# Mutational analysis of a nanobody designed against Immunity protein 51

Target, Immunity protein 51 from Actinomycetes: MTIKLHDFDGEHSLTLDVGGLAADAAVVDAEHEPNGYFWEGLVRFAWPDIAERLDFDSEAGMFCAVGSPSDLALLKTAVESVITSPEAVRDIIARAETSGFEFDD

Starting nanobody: EVQLVESGGGLVQPGGSLRLSCAASGFRFRFHNMYWVRQAPGKGLEWVSEINGSSGTTKYPQSVRGRFTISRDNAKNTLYLQMNSLRPEDTAVYYCAKEEKRRRRSGSGIDALVRGQGTLVTVSS

Predicted complex (target, then binder):
Amino acid sequence: MTIKLHDFDGEHSLTLDVGGLAADAAVVDAEHEPNGYFWEGLVRFAWPDIAERLDFDSEAGMFCAVGSPSDLALLKTAVESVITSPEAVRDIIARAETSGFEFDD
Amino acid sequence: EVQLVESGGGLVQPGGSLRLSCAASGFRFRFHNMYWVRQAPGKGLEWVSEINGSSGTTKYPQSVRGRFTISRDNAKNTLYLQMNSLRPEDTAVYYCAKEEKRRRRSGSGIDALVRGQGTLVTVSS
């Protein structure tokens, strides 16, 4: 699966394997790279309340967030909604750029 | 604070073997891609091996393929390089490395890696 939930000695995390996602073309069309840093920025912009409770540990090849199981379950639903929807991603990027938000991709 | 500490270098005869270790701390080792790079005397940095954090997939340039094996132990936060059939041209300082945390689309490639202090491998008769 593209999104994985982990429990390593009580430390809970969510990882997203980047590449090959339905929404990737929309990210590229917006002149961004659909890497782990991009998805981290998108989550920080679109779901700031969830994001502020998480500890992100992404790199170019992987989105990674650490937090409570309940926050990660919310995050999983949010991430699934965007990686499967180019339209949702286009809308979020447009709003982020209008607001002056800077992605780290 | 990210720390990468290499060990296991030394003097070895051609055809011999060495195993390098890298103790990692200050980051979540198990999810990060890890690399070995080397610098031979008078030369630039050369990529030697890569291991993916998620899949465990390994990659090697042709110069070391079949002789070197990268591996990791996520429970010990340790990266390894098994070097067999060593040649004089393998003489170099070997560095353990990881991707530098990016901000504002900073650079990539071998120059964007965070490296330890290195361990010297000398292959000589």

The target site comprised a strand surface (including H6, F8, E11, T15, D17, M62 and C64), an acidic loop spanning D55 to G61, the helical residue Y37 and the acidic C-terminus. All structures and outcomes here were computed, not measured. Residues are numbered sequentially along each chain, without an antibody numbering scheme.

## 1. R30Y and F31I

In the starting CDR1, R30 lay against target F8, while F31 covered target H6, F8, S13, T15, M62 and C64. The double mutant ranked higher and became the running best. Y30 kept the F8 contact and added a hydrogen bond to target E11, while I31 occupied a smaller patch on target T15, M62 and C64. The new bond may have helped, although neither mutation was tested alone.

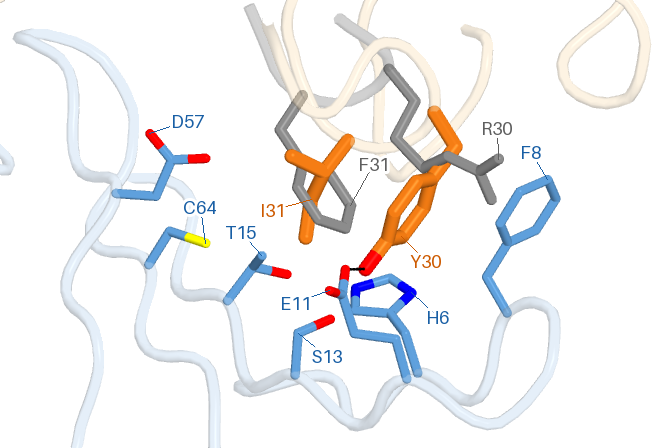
F31I and R30Y, with old side chains in gray, new ones in orange and target residues, including F8, E11, T15 and C64, in blue. The close-ups each come from a single predicted structure, whose polar contacts are dashed; some don't hold up in repeat predictions, and the text doesn't count them.

## 2. N33S and N52R

Binder N33 bonded to target E59 through its backbone, and N52 in CDR2 only grazed target D17. The pair was predicted to be beneficial and was carried forward. S33 added a side-chain hydrogen bond to E59, while R52 formed a salt bridge with D17 and bonded to the target G61 backbone. A short hydroxyl donor and a long cation plausibly suited these two carboxylates.

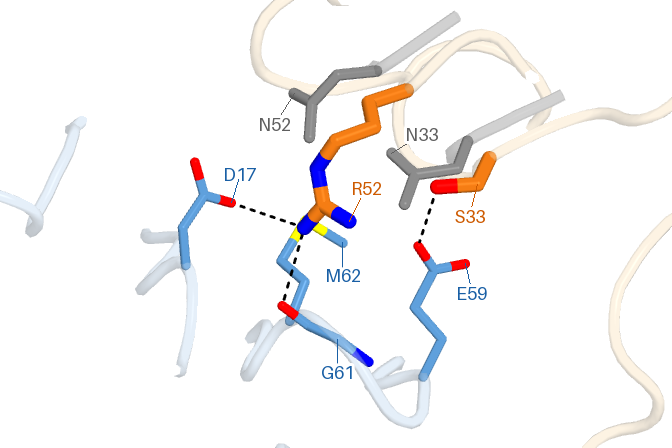
N52R and N33S beside target D17, E59, G61 and M62.

## 3. R28E and R102E

Binder R28 formed salt bridges with target E11, D55 and D57, and R102 in CDR3 engaged target Y37 and the D105 backbone. The mutations were expected to reduce affinity greatly and were discarded. No reliable binding pose emerged, probably because both glutamates faced acidic surfaces.

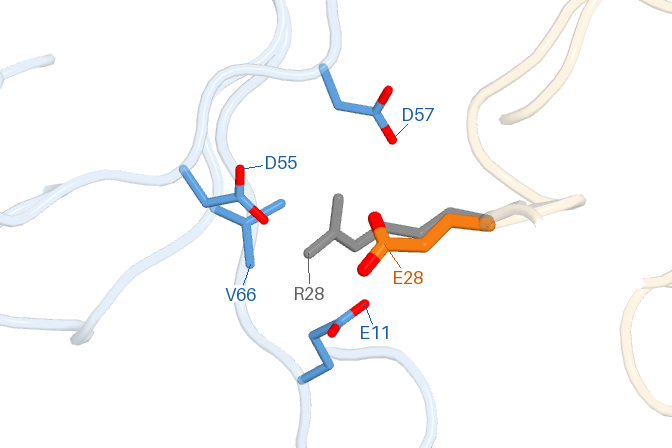
R28E superimposed on the earlier pose, with target E11, D55, D57 and V66.

## 4. S54R

Binder S54 hydrogen-bonded to target D17. Arginine was predicted to be neutral, leaving the running best unchanged. R54 bonded to target H6 and touched M62, but binder I31 lost its contact with M62 and binder H32 its bond to target E59. Gains and losses may have cancelled.

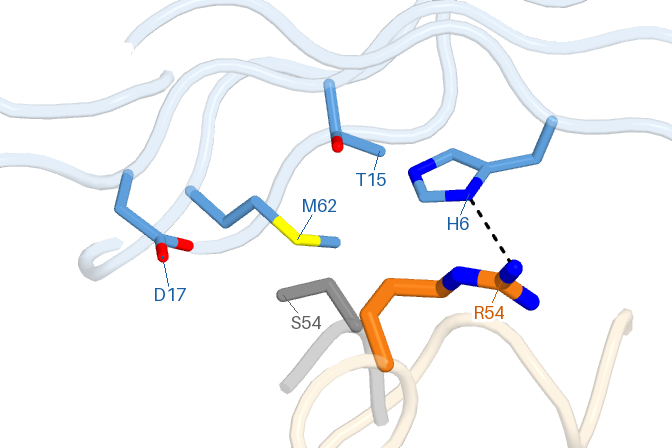
S54R among target H6, T15, D17 and M62.

## 5. Y30I and R102K

Binder Y30 contacted target F8 and E11, while R102 held target Y37 and D105. The modelled interface deteriorated. I30 kept F8 without bonding to E11, and K102 scarcely reached Y37, suggesting that positive charge alone did not reproduce the contacts of arginine's broad guanidinium group.

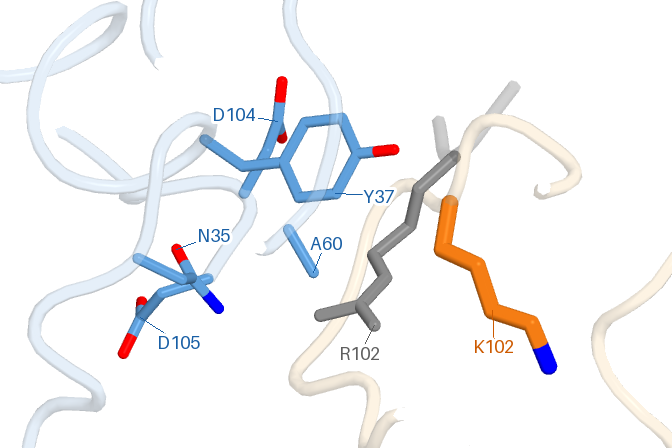
R102K near target Y37, D104 and D105.

## 6. R28L and R102H

Binder R28 paired with three target carboxylates, and R102 rested on target Y37. This variant ranked far lower than the running best. L28 touched target E11 but could form no salt bridges, and H102 only brushed target Y37 and D104. Lost charge complementarity was a likely cause.

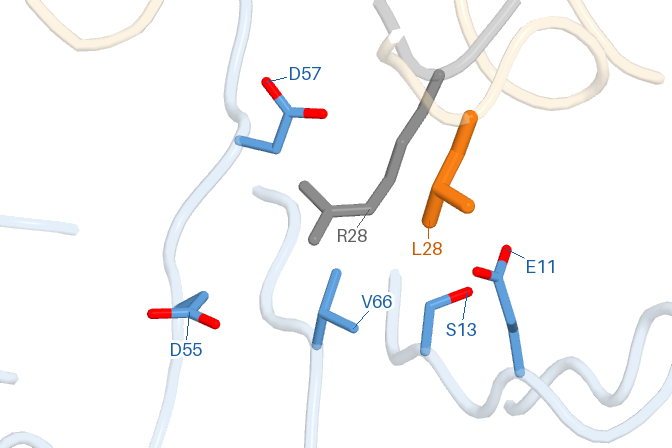
R28L facing target E11, D55, D57 and V66.

## 7. R28G and S55I

Binder R28 occupied the target's acidic cluster, whereas S55 made marginal contact with target K4 and D17. The variant was expected to be a much weaker binder. It adopted a different pose, with G28 lacking stable contacts and I55 against target E31, H32 and E33. Losing the salt bridges may have freed the nanobody to move, but this step could not separate the mutations.

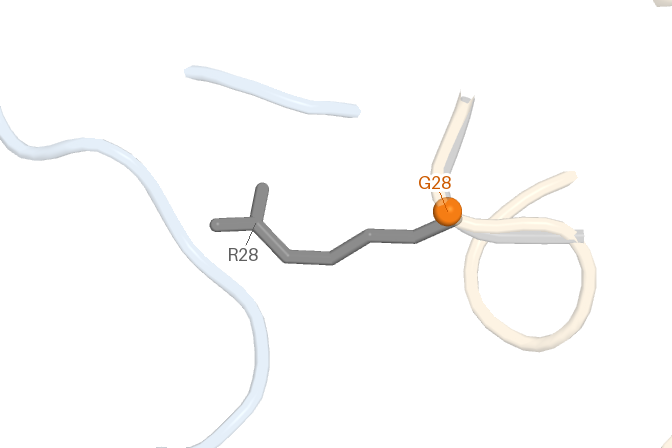
R28G with the old binder superimposed on the new pose, where no target residue was near enough to draw.

## 8. R28G

This step changed only binder R28, which bridged target E11, D55 and D57 and lay against V66. The mutation was predicted to be strongly deleterious. G28 made no lasting target contact, and new hydrogen bonds elsewhere did not compensate. Removing this side chain was thus sufficient for a large loss, most likely through its salt bridges.

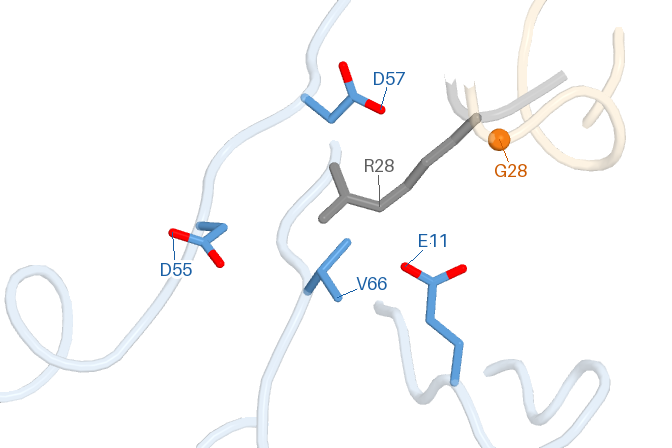
R28G beside target E11, D55, D57 and V66.

## 9. Y30N and E99Y

Binder Y30 bonded to target E11, and E99 bonded to target Y37 and the A60 backbone despite lying near the like-charged target E59. The modelled interface deteriorated sharply. N30 and Y99 retained only packing, on target F8 and A60 respectively. The lost hydrogen bonds apparently outweighed any relief of repulsion.

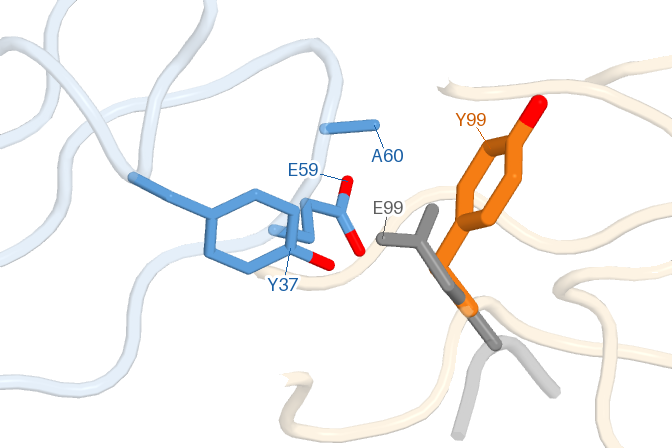
E99Y with target Y37, E59 and A60.

## 10. S33N and R102S

Binder S33 held target E59 through backbone and side chain, and R102 engaged target Y37 and D105. Together the mutations were expected to reduce affinity. N33 and S102 made only faint contact with E59 and Y37, respectively. Serine was probably too short to replace arginine, and asparagine may have fitted less well beside E59.

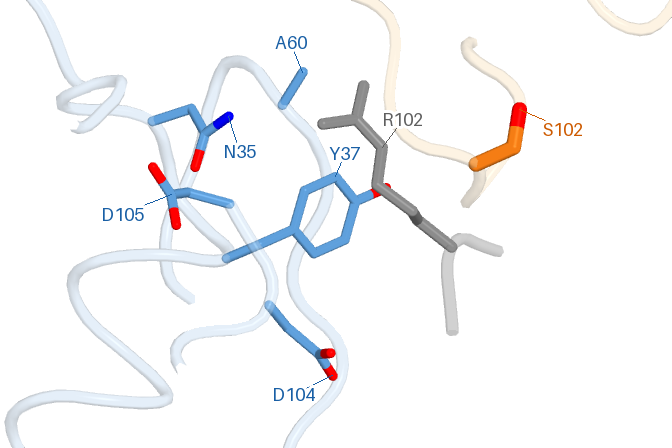
R102S near target Y37, D104 and D105.

## 11. S33N and R52Y

In the running best, S33 bonded to target E59, and R52 to target D17 and G61. The double mutant ranked much lower. N33 hardly met E59, and Y52 only skimmed D17. The penalty plausibly reflected both losses, as a neutral ring cannot supply a salt bridge.

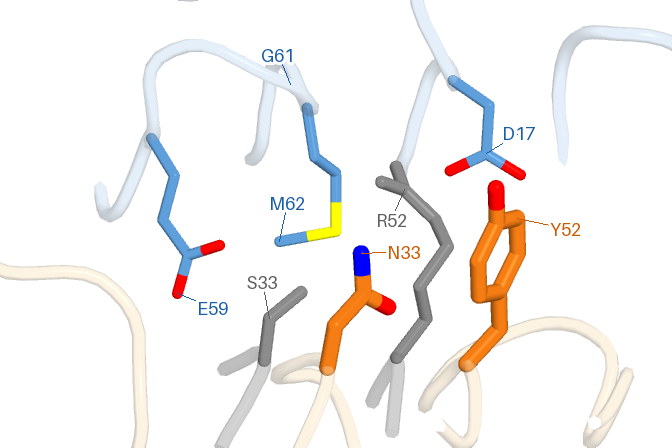
R52Y and S33N beside target D17, E59, G61 and M62.

## 12. S33Q and K101L

Binder S33 bonded to target E59, while K101 lay loosely near target Y37, F56 and D57. The pair was predicted to be deleterious. Q33 kept only the backbone bond, and L101 gained no firm packing. Losing either the hydroxyl or a positive charge near the acidic loop could have been responsible.

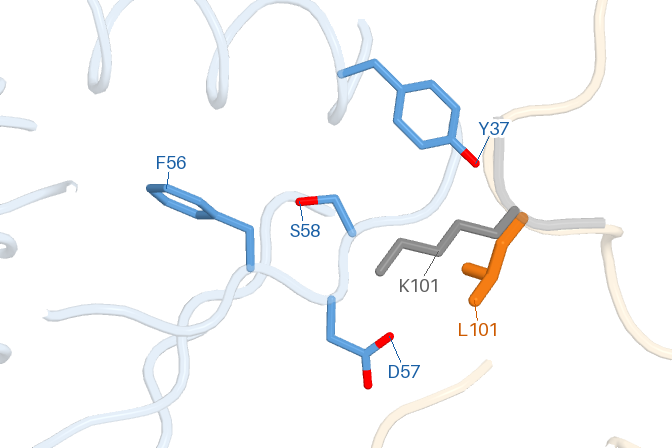
K101L near target Y37, F56, D57 and S58.

## 13. E99D and R102T

Binder E99 and R102 both hydrogen-bonded to target Y37. Shortening them was expected to give a weaker binder. D99 lost that bond while remaining near target E59, and T102 hardly contacted Y37, suggesting that reach mattered in this part of CDR3.

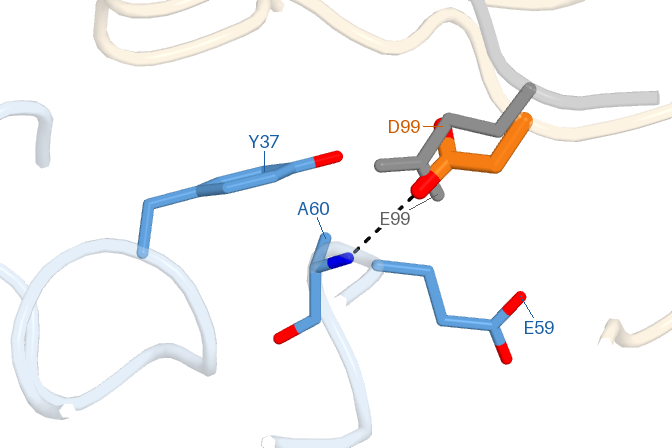
E99D with target Y37, E59 and A60.

## 14. S55N

Binder S55 sat at the edge of contact with target K4 and D17. Asparagine was expected to enhance affinity, and this variant became the running best. N55 hydrogen-bonded to D17, joining binder R52 and S54 around that carboxylate, and binder I31 gained packing on target H6 and T15. The longer amide probably spanned a gap that serine could not.

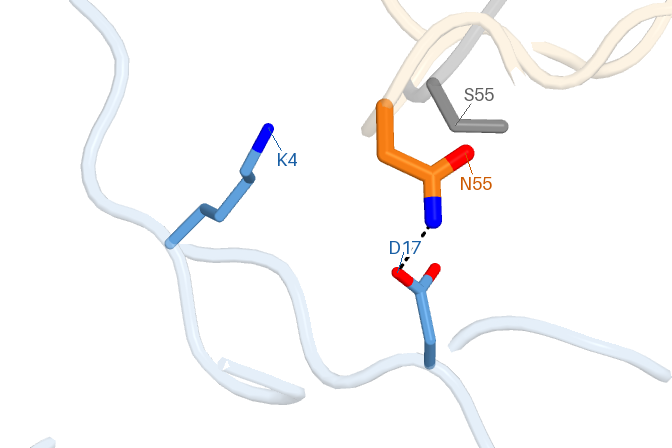
S55N beside target K4 and D17.

## 15. Y30I and N55Y

Binder Y30 now bonded to target E11 and S13, and N55 to target D17. With both replaced, the modelled interface deteriorated markedly. I30 rested on target F8 and Y55 on target K4 and D17, but neither formed hydrogen bonds, and binder S54 also lost its bond to D17. Packing seemed a poor substitute for these polar contacts.

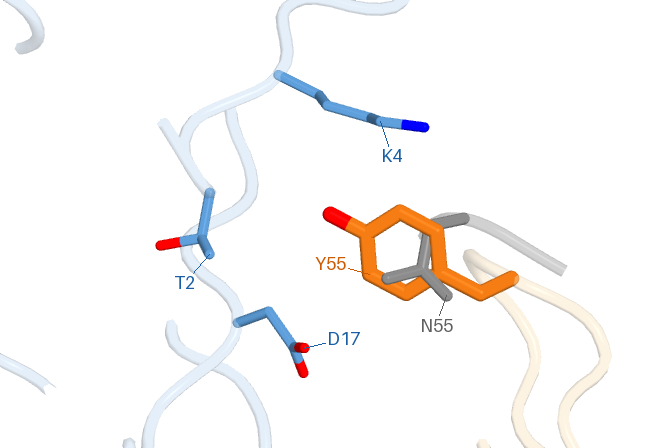
N55Y near target T2, K4 and D17.

## 16. Y30M and S54W

The hydroxyl-bearing binder residues Y30 and S54 bonded to target E11 and S13, and to target D17, respectively. The variant ranked lower. M30 touched target F8, and W54 lay against target D17 and M62. Placing largely nonpolar groups where carboxylates had found hydrogen-bond donors was probably unfavorable.

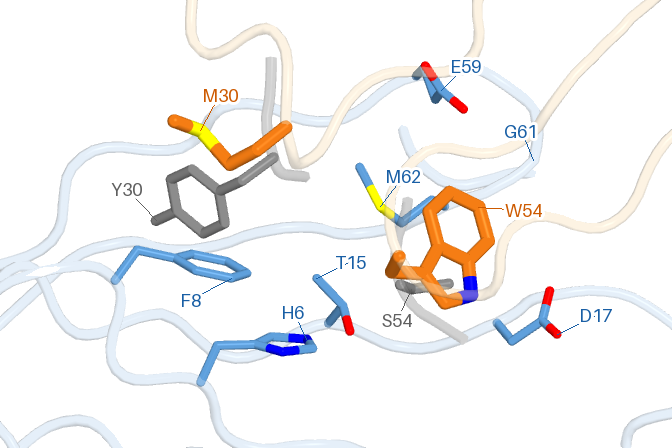
S54W and Y30M with target residues including F8, T15, D17 and M62.

## 17. S33H and S54T

Binder S33 bonded to target E59, while S54 contacted target T15 and D17. These mutations were predicted to be deleterious. T54 preserved the D17 bond, but H33 made only glancing contacts. Binder R52 also lost its bond to target G61, and N55 its bond to D17, so the added bulk may have disturbed neighboring side chains.

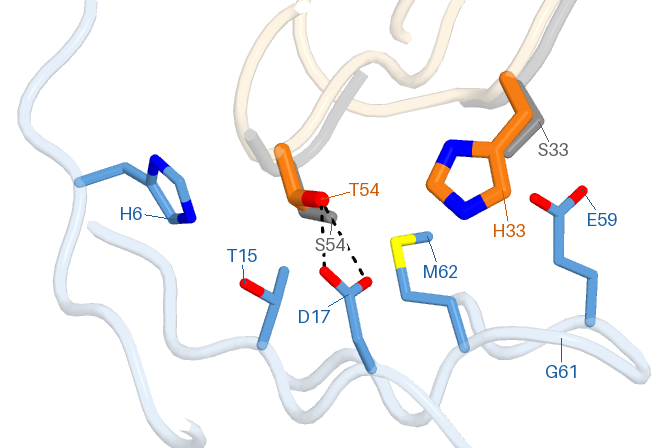
S54T and S33H among target T15, D17, E59, G61 and M62.

## 18. Y30K and S33N

Binder Y30 engaged target F8, E11 and S13, and S33 held target E59. This variant was expected to be a far weaker binder. It could not be placed reliably on the target, so no contacts explained the result, although disrupting two CDR1 attachment points was a plausible cause.

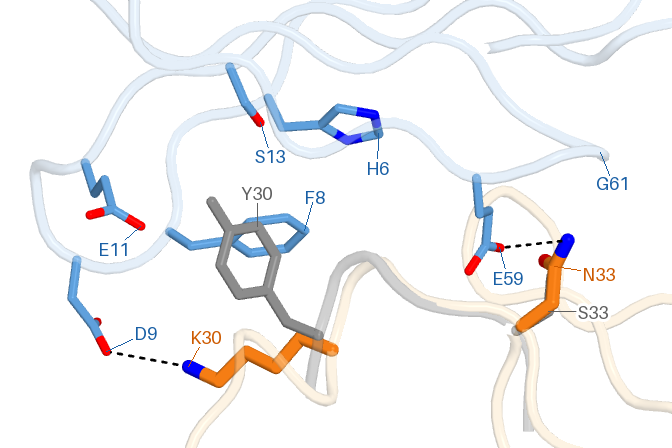
Y30K and S33N with target residues including F8, E11, S13 and E59.

## 19. Y30D and E99K

Binder Y30 bonded to target E11 and S13, and E99 to target Y37 and A60. The combination ranked far lower than the running best. Its pose was too uncertain to assign contacts. Repulsion between D30 and target E11 may have contributed, and the separate effect of K99 remained unknown.

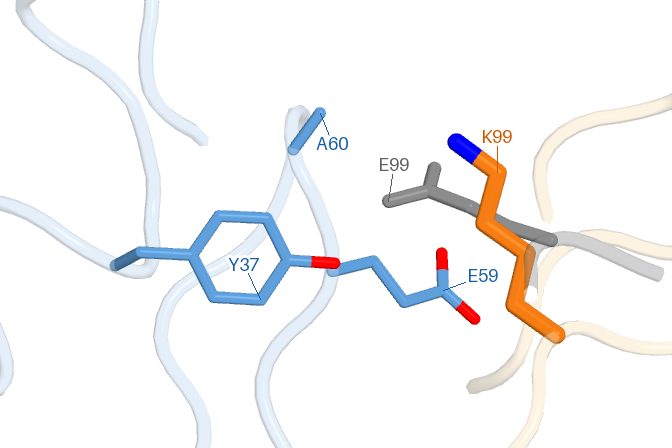
E99K with target Y37, E59 and A60.

## Final design and interface preferences

The best design overall came from step 14 and carried R30Y, F31I, N33S, N52R and S55N. It ranked far higher than the starting nanobody, and its interface was predicted with moderate confidence.

Final nanobody: EVQLVESGGGLVQPGGSLRLSCAASGFRFYIHSMYWVRQAPGKGLEWVSEIRGSNGTTKYPQSVRGRFTISRDNAKNTLYLQMNSLRPEDTAVYYCAKEEKRRRRSGSGIDALVRGQGTLVTVSS

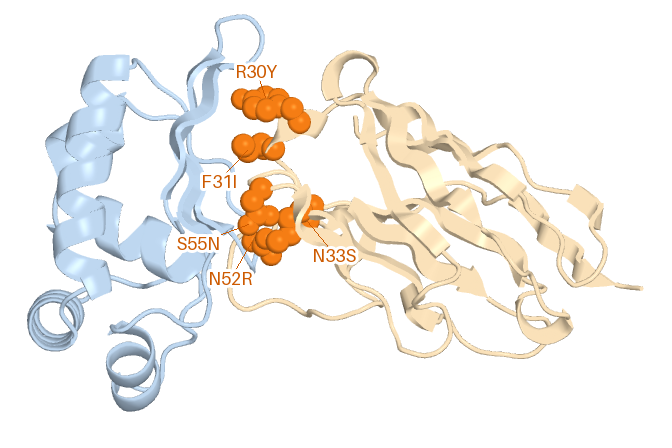
The final complex, with the target in pale blue, the binder in pale orange and side chains differing from the start as orange spheres.

The predictions favored a binder that met the target's carboxylates with arginines and well-placed hydrogen-bond donors. Single mutations supported two positions directly: R28, against target E11, D55 and D57, and N55, against target D17.

The other preferences rested mainly on paired mutations. In CDR1, the predictions favored tyrosine at 30 to pack against target F8 while bonding to E11, hydrophobic isoleucine at 31 over target M62 and C64, and a small serine at 33 beside target E59. In CDR2, they favored arginine at 52 for target D17, while position 54 accepted serine or arginine. In CDR3, they favored the reach of E99 and R102 toward target Y37.

The changes to avoid, according to the models, were removing or charge-reversing the arginines at 28, 52 and 102, enlarging residue 33, and trading hydrogen bonds to target E11 or D17 for hydrophobic packing.